# Editing a minibinder against a Myroides DUF306 protein

The target, a DUF306 domain-containing protein from Myroides: MKKTLVLLSAVLALTAVSCKTAGEITTVTVEKKVDMSKKLEGEWVLSSITTPATSGKDMSTLFSMKKPSLTFEVKDKKVYGNDGCNNIHGSFEAKEGNVIKLGDKMASTMMFCEGVADREFMNALNSVTHYDIVEDQLIMRSGDIVVLTFTKK

The starting design, a minibinder of 90 residues: MLEKVYKKLDKLLEEEPEVIQVLVYSKDYKLLLEYSDIIILFLFEKGYPDVVVYIPPKSYTRETTEKEFEKMKEEAKKKGWGATYINLDD

Backbone model:
Amino acid sequence: MKKTLVLLSAVLALTAVSCKTAGEITTVTVEKKVDMSKKLEGEWVLSSITTPATSGKDMSTLFSMKKPSLTFEVKDKKVYGNDGCNNIHGSFEAKEGNVIKLGDKMASTMMFCEGVADREFMNALNSVTHYDIVEDQLIMRSGDIVVLTFTKK
Amino acid sequence: MLEKVYKKLDKLLEEEPEVIQVLVYSKDYKLLLEYSDIIILFLFEKGYPDVVVYIPPKSYTRETTEKEFEKMKEEAKKKGWGATYINLDD
Repeated sequence: MKKTLVLLSAVLALTAVSCKTAGEITTVTVEKKVDMSKKLEGEWVLSSITTPATSGKDMSTLFSMKKPSLTFEVKDKKVYGNDGCNNIHGSFEAKEGNVIKLGDKMASTMMFCEGVADREFMNALNSVTHYDIVEDQLIMRSGDIVVLTFTKK
Repeated sequence: MLEKVYKKLDKLLEEEPEVIQVLVYSKDYKLLLEYSDIIILFLFEKGYPDVVVYIPPKSYTRETTEKEFEKMKEEAKKKGWGATYINLDD
């Protein structure tokens, strides 16, 4: 639920409305709490990453070895995949309201892949707070900012 | 081979480490990559999500890899971490 207070700088002649809001109107919407977590099931391939560190570079430049991917096993709350270089394994929690938390620490292989943005992918993934699924698209947000999008394989 | 790898990992787990580091070596790099995945899955399913499986560069010889493990082992001891070396060619 998002809420913005708008302050009005008007004369307080009628103090029953002691605060006026100017220039901004905020609508309070009751957010539906839907559990979409079963739709996470399966394999998702990264189609875009949007962060300051990846700005101005396309996917083929960022991930020249292979595109990052995530596979969700929703029943067991497990996620595994590849960060563009190394295999990763971890857990996740998905809550109503499209809230998701991926574990801070994941089991991983460690090899060096020159020029691959694997660290940038993992940083973006660790920042994710929310997700949306529209058809075959998985959209991951850090707050209100989309940082990762995936396509269903 | 798989049984030998699991026995070595089980021995490491007897110390109940909170952090695990594994260095894997084979002159057969395809085998090395395959077993790195097997090892990480085994440890993760045992409840040790703080695991790193190090894959040495292709250019490393057995001797170079073993020297790097001695450094890893010394550092792990200082930190109270579990560390082991698995040579798939043995």

The site centres on target residues Lys105 to Met111, with Asn87 and His89 nearby. The binder's second strand lies alongside the target strand that runs from Ala107 to Met110, joined to it by backbone hydrogen bonds. From the binder's second helix, Ile40 and Phe44 rest around target His89, and Asp37 hydrogen-bonds to target Asn87. Binder Glu45 and Asp50 begin with salt bridges to target Lys78 and Lys105, respectively.

All structures and outcomes here are computed, not measured in an experiment. Each trial edits the best design so far, called the current lead, and is compared with it.

## Trial 1: V52K

Does V52K give the target a stronger partner than the starting design?

Result: Yes, a far stronger predicted partner. Binder Val52, on the second strand, lies against target Met110. Lysine keeps that contact and adds a hydrogen bond to the backbone of target Met106. A longer side chain with a polar end seems to suit this spot, though the new bond need not be the reason. V52K is carried forward.

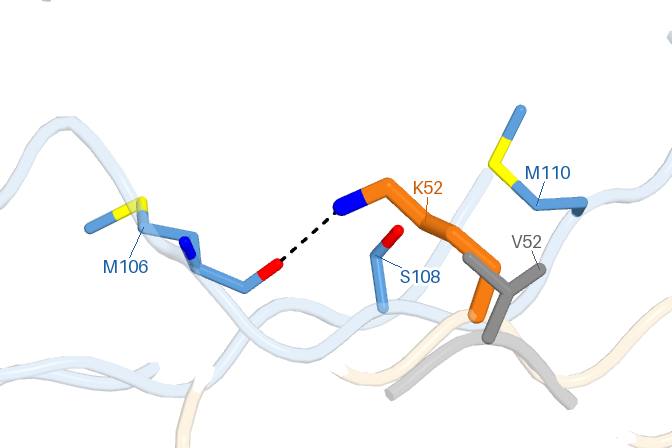
V52K with target Met106, Ser108 and Met110, showing the old side chain in gray, the new one in orange and target residues in blue. The close-ups each come from a single predicted structure, whose polar contacts are dashed; the text follows the consensus of the predictions, so the two can differ.

## Trial 2: Y29W

Would you rate Y29W as positive, negative or null for affinity?

Result: Most likely null, by prediction. On the binder's second helix, Tyr29 only grazes target Met111. The larger tryptophan settles against it, and binder Ile40 gains contact with target Thr109. The extra packing brings no evident benefit, so the current lead stays.

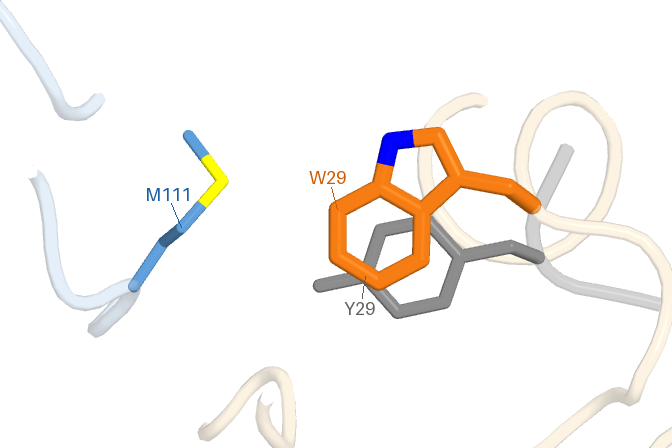
Y29W with target Met111.

## Trial 3: P49D

Does P49D weaken or strengthen the binder's association with the target?

Result: It is predicted to do neither. Binder Pro49, in the loop before the second strand, shares a backbone hydrogen bond with target Ala107. Aspartate extends the backbone bonding to target Met106, while binder Phe44 picks up target Ala107. The loop tolerates the charge, but the current lead is unchanged.

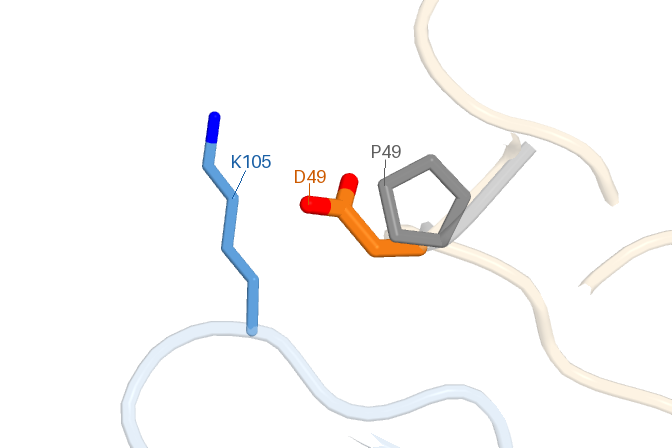
P49D with target Lys105.

## Trial 4: I40L

Can you tell whether I40L makes this a weaker binder?

Result: Not weaker; it is predicted to be stronger, in fact. In the current lead, Ile40 on the second helix touches target Ala107 and Ser108. Leucine also reaches target Asn87 and His89, and binder Phe44 gains contact with Ala107. Leucine is the same size but branches farther from the backbone, which probably helps it span this patch. I40L is carried forward.

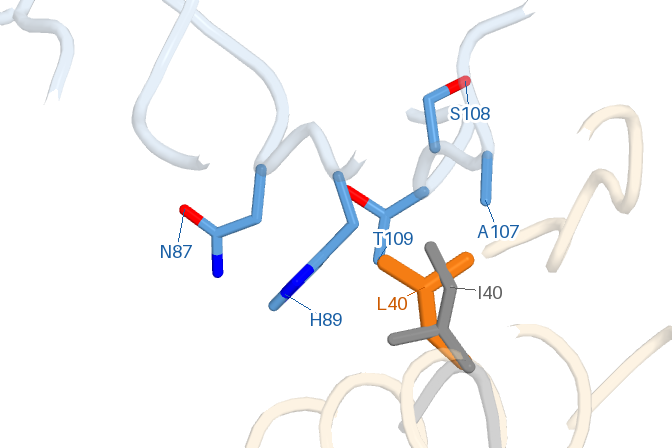
I40L with target Asn87, His89, Ala107, Ser108 and Thr109.

## Trial 5: F44N, E45D and D50W

If you tried F44N, E45D and D50W together, what would you anticipate for binding?

Result: A large predicted decline. Binder Phe44 covers target Lys78, His89, Gly90 and Ala107, whereas asparagine merely brushes His89 and Ala107. Shortening binder Glu45 to aspartate loses the salt bridge to Lys78. In the binder's loop, Asp50 by now only skims target Met106, and tryptophan makes similarly faint contact with target Asp104 and Lys105. The losses along the helix may matter, but no edit is isolated.

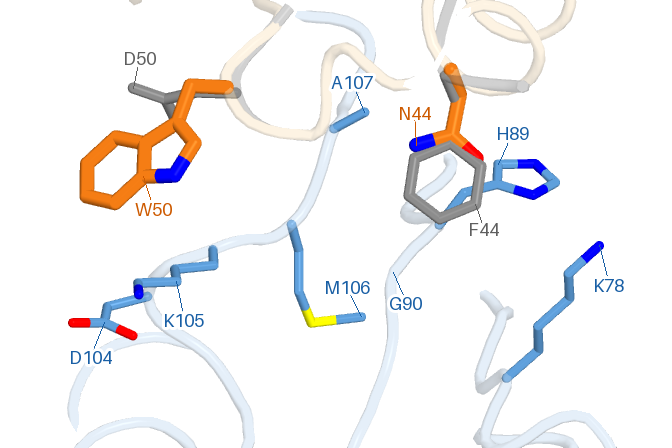
F44N and D50W with target Lys78, His89, Gly90 and Asp104 to Ala107.

## Trial 6: S36L, P49W and V51L

Do S36L, P49W and V51L give the target a stronger partner than the current lead?

Result: No, a far weaker one in the prediction. Beforehand, binder Ser36 on the second helix grazes target Thr109, while binder Pro49 and Val51 pack and hydrogen-bond along target Lys105 to Ser108. The variant cannot be placed reliably on the target. Every edit adds bulk, so crowding is plausible, but none can be singled out.

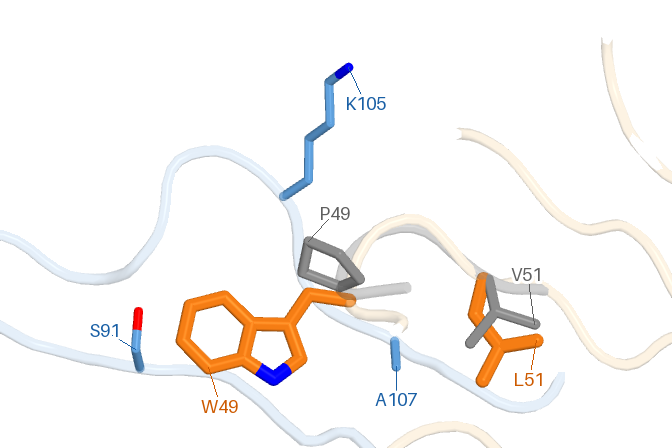
P49W and V51L with target Ser91, Lys105 and Ala107.

## Trial 7: Y54I

Is Y54I positive, negative or null for affinity?

Result: Most likely negative, as modelled. Binder Tyr54, on the second strand, leans on target Met110, and so does isoleucine, so the contacts do not explain the loss. Aromatic rings often pair well with methionine's sulfur, which may favor tyrosine. Tyr54 stays.

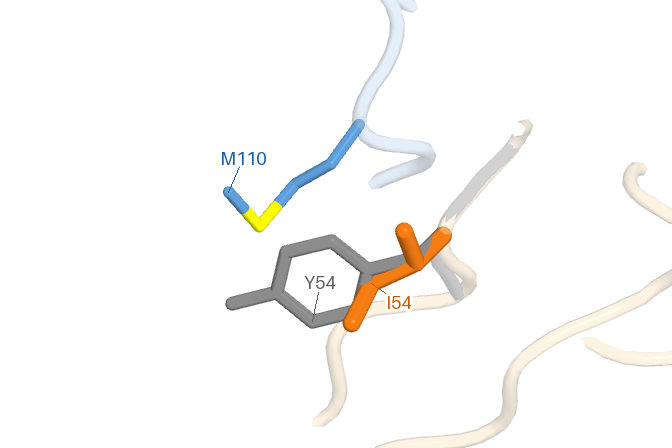
Y54I with target Met110.

## Trial 8: L40Y

Does L40Y weaken or strengthen the association?

Result: It greatly weakens the predicted association. Binder Leu40 fits against target Asn87, His89, Ala107 and Ser108, but with tyrosine no dependable arrangement of the complex emerges. A space that accepts isoleucine and prefers leucine is probably too tight for a rigid ring bearing a hydroxyl. Leu40 stays.

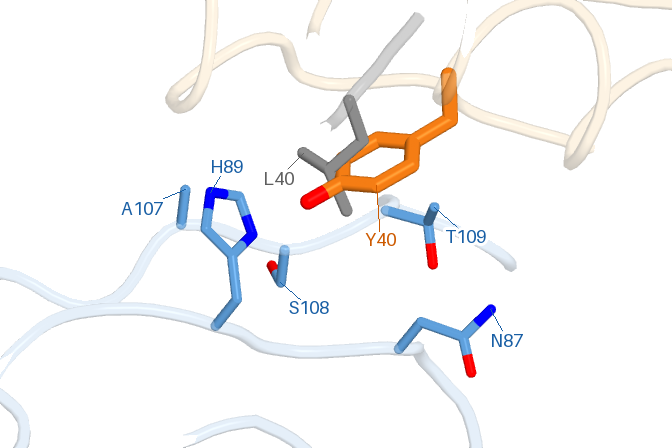
L40Y with target Asn87, His89, Ala107, Ser108 and Thr109.

## Trial 9: F44Y, V53A and I55V

Would you say that F44Y, V53A and I55V make this a weaker binder?

Result: Yes, a far weaker binder is predicted. Binder Tyr44 loses the phenylalanine's contact with target Lys78 but hydrogen-bonds to the backbone of target Gly90. Binder Ala53 retains valine's contacts, while Val55, just past the strand, keeps target Met111 and loses Thr109. The backbone pairing survives. Thinner packing over Thr109 could be the cost, though the edits cannot be separated.

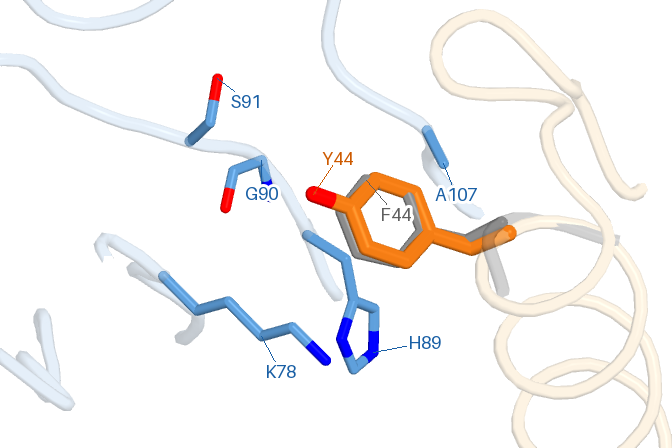
F44Y with target Lys78, His89, Gly90, Ser91 and Ala107.

## Trial 10: S36A

What outcome for binding would you anticipate from S36A?

Result: Essentially no predicted change. Like serine, alanine at binder position 36 makes only glancing contact with target Thr109. The hydroxyl therefore appears dispensable, but removing it gains nothing, and the current lead keeps Ser36.

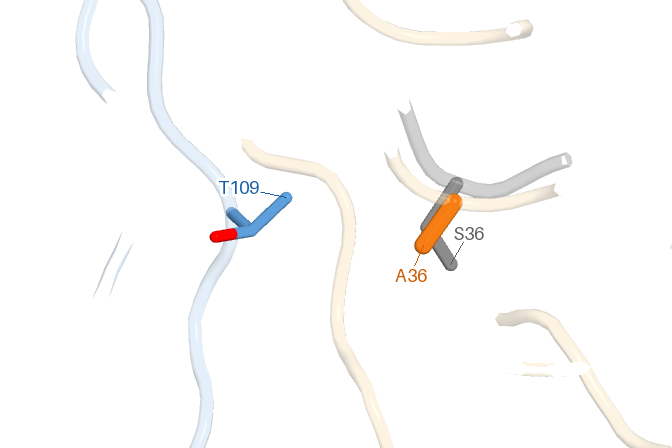
S36A with target Thr109.

## Trial 11: I55M

Does I55M give the target a stronger partner than the current lead?

Result: No, a weaker one, as computed. Methionine preserves binder Ile55's packing against target Thr109 and Met111 and its backbone bond to Met110. Binder Leu33 and Leu40 even gain contact with Met111 and Thr109, respectively. The contacts leave the decline unexplained, although a flexible methionine may cost more to hold still. Ile55 stays.

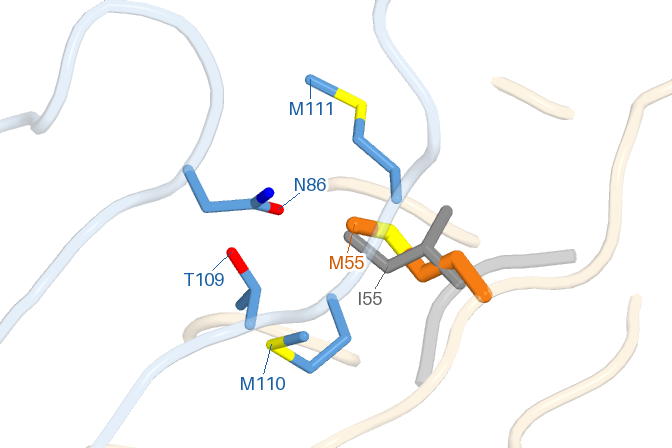
I55M with target Asn86, Thr109, Met110 and Met111.

## Trial 12: S36D

How would you rate S36D for affinity: positive, negative or null?

Result: Most likely negative, and by a wide predicted margin. Binder Ser36 scarcely meets target Thr109, yet aspartate leaves the binder without a trustworthy placement. Since alanine is tolerated, the likely problem is fitting a larger, charged group where water may have little access. Ser36 stays.

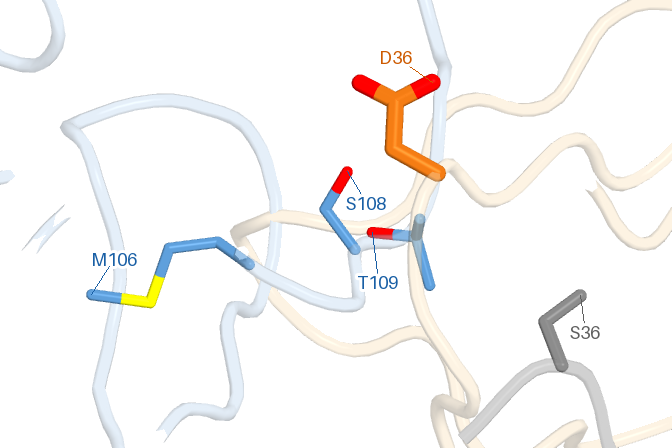
S36D overlaid on the current lead's pose, with target Met106, Ser108 and Thr109.

## Trial 13: P49V, K52M and V53N

Do P49V, K52M and V53N weaken or strengthen the association?

Result: They sharply weaken the modelled association. These binder positions ordinarily follow target Lys105 to Met110, but the variant sits differently. Its Val49 meets target Glu31 and Lys33, while its Met52 and Asn53 hydrogen-bond to target Thr29 and Thr26, respectively. Together the edits seem to undermine the original strand pairing, and the new contacts do not compensate.

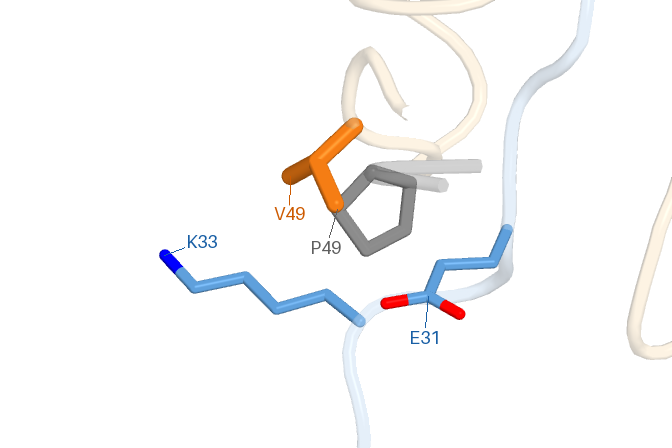
P49V with target Glu31 and Lys33, the current lead overlaid on the variant's pose.

## Trial 14: F44R, D50T and Y54Q

Can you tell whether F44R, D50T and Y54Q make this a weaker binder?

Result: Yes, it is expected to be far weaker. Polar side chains replace binder Phe44, by target His89, and binder Tyr54, by target Met110. Binder Asp50 has little contact to lose. No reliable placement remains, so lost hydrophobic packing is only a possible explanation, and the blame cannot be divided.

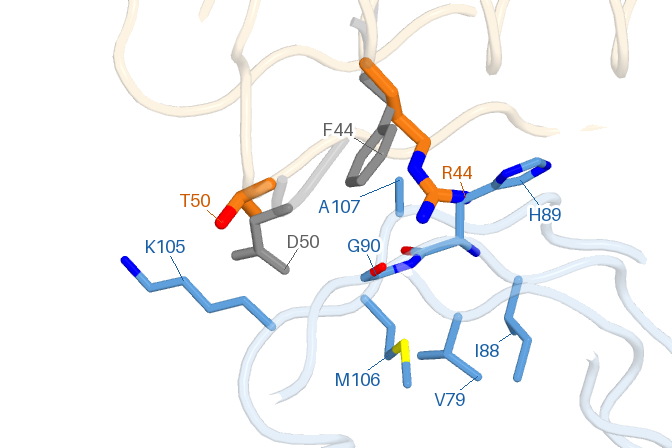
F44R and D50T overlaid on the current lead's pose, with target Val79, Ile88 to Gly90 and Lys105 to Ala107.

## Trial 15: V53L

If you tried V53L, what would you expect for binding?

Result: A steep computed decline. Binder Val53 makes backbone hydrogen bonds with target Ser108 and Met110 and nestles against Thr109. Leucine keeps the bonds but loses the packing. Valine branches close to the backbone and favors strands, so its compact shape probably matters more here than hydrophobic bulk. Val53 stays.

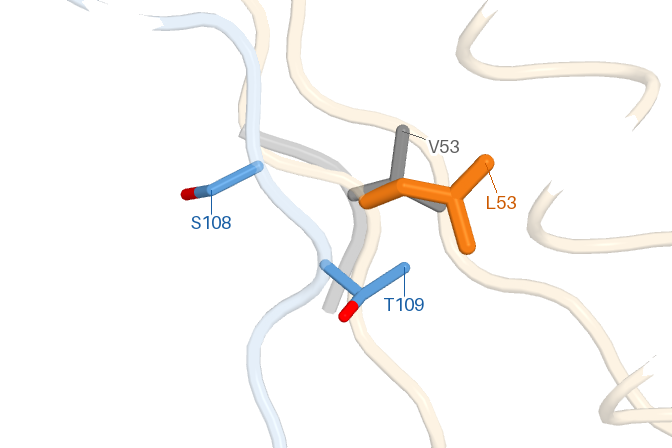
V53L with target Ser108 and Thr109.

## Trial 16: Y29W, F44V and P49D

Do Y29W, F44V and P49D give the target a stronger partner than the current lead?

Result: Yes, a stronger predicted partner. Binder Trp29 rests on target Met111, which tyrosine hardly reaches. Binder Val44 retains only target His89, Asp49 gives up proline's packing and backbone bonds for faint contact with target Lys105 to Ala107, and binder Glu45 loses its salt bridge to target Lys78.

These changes, mostly losses, do not readily explain the gain. Y29W and P49D are each neutral on an earlier lead and F44V is untested alone, so the credit belongs to the combination. All three are carried forward.

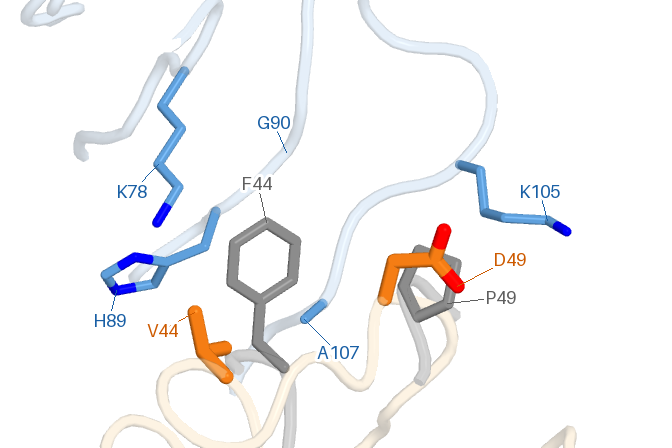
F44V and P49D with target Lys78, His89, Gly90, Lys105 and Ala107.

## Trial 17: K52H

Would you rate K52H as positive, negative or null for affinity?

Result: Most likely null, according to the prediction. Histidine keeps binder Lys52's contact with target Met110 but lacks its hydrogen bond to target Met106. That bond thus seems inessential, and the greater size or polarity that both residues have over valine may count for more. Lys52 stays.

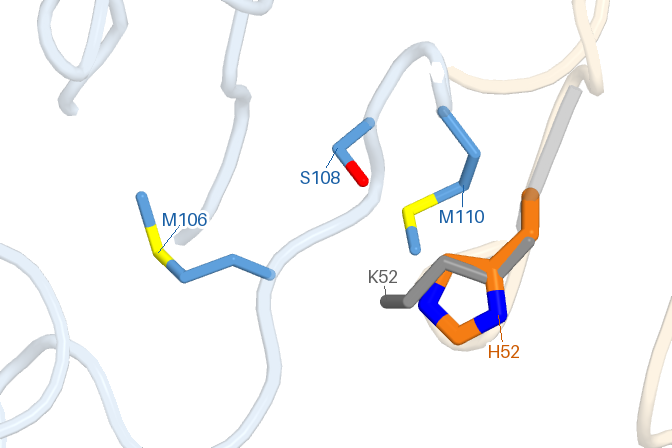
K52H with target Met106, Ser108 and Met110.

## What this target wants from a binder

The best design overall carries Y29W, I40L, F44V, P49D and V52K, and is predicted to bind far better than the start, with a confidently modelled interface.

Its sequence: MLEKVYKKLDKLLEEEPEVIQVLVYSKDWKLLLEYSDIILLFLVEKGYDDVKVYIPPKSYTRETTEKEFEKMKEEAKKKGWGATYINLDD

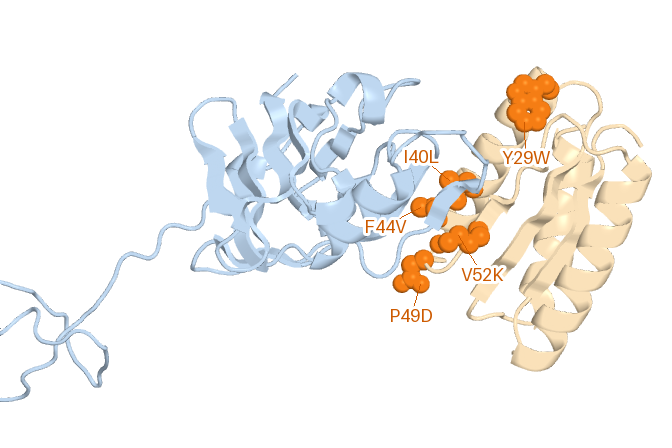
The whole final complex, with the target in pale blue, the binder in pale orange and side chains that differ from the start as orange spheres.

The predictions favor a binder whose Val51, Val53 and Ile55 pair their backbones with target Ser108 and Met110. Along this stretch of the binder, they prefer compact valine at 53, aromatic tyrosine at 54 and branched isoleucine at 55, with a sizeable polar residue, lysine or histidine, at 52.

On the binder's helix, they favor leucine at 40, spanning target Asn87, His89, Ala107 and Ser108, and a small, uncharged residue at 36. Binder Asp37 still hydrogen-bonds to target Asn87, though its importance is untested. Binder Trp29, Val44 and Asp49 are favored as a set.

The predictions argue against tyrosine at binder position 40, aspartate at 36, leucine at 53, isoleucine at 54 and methionine at 55. Across this site, they appear to reward a side chain of the fitting shape more reliably than an added contact.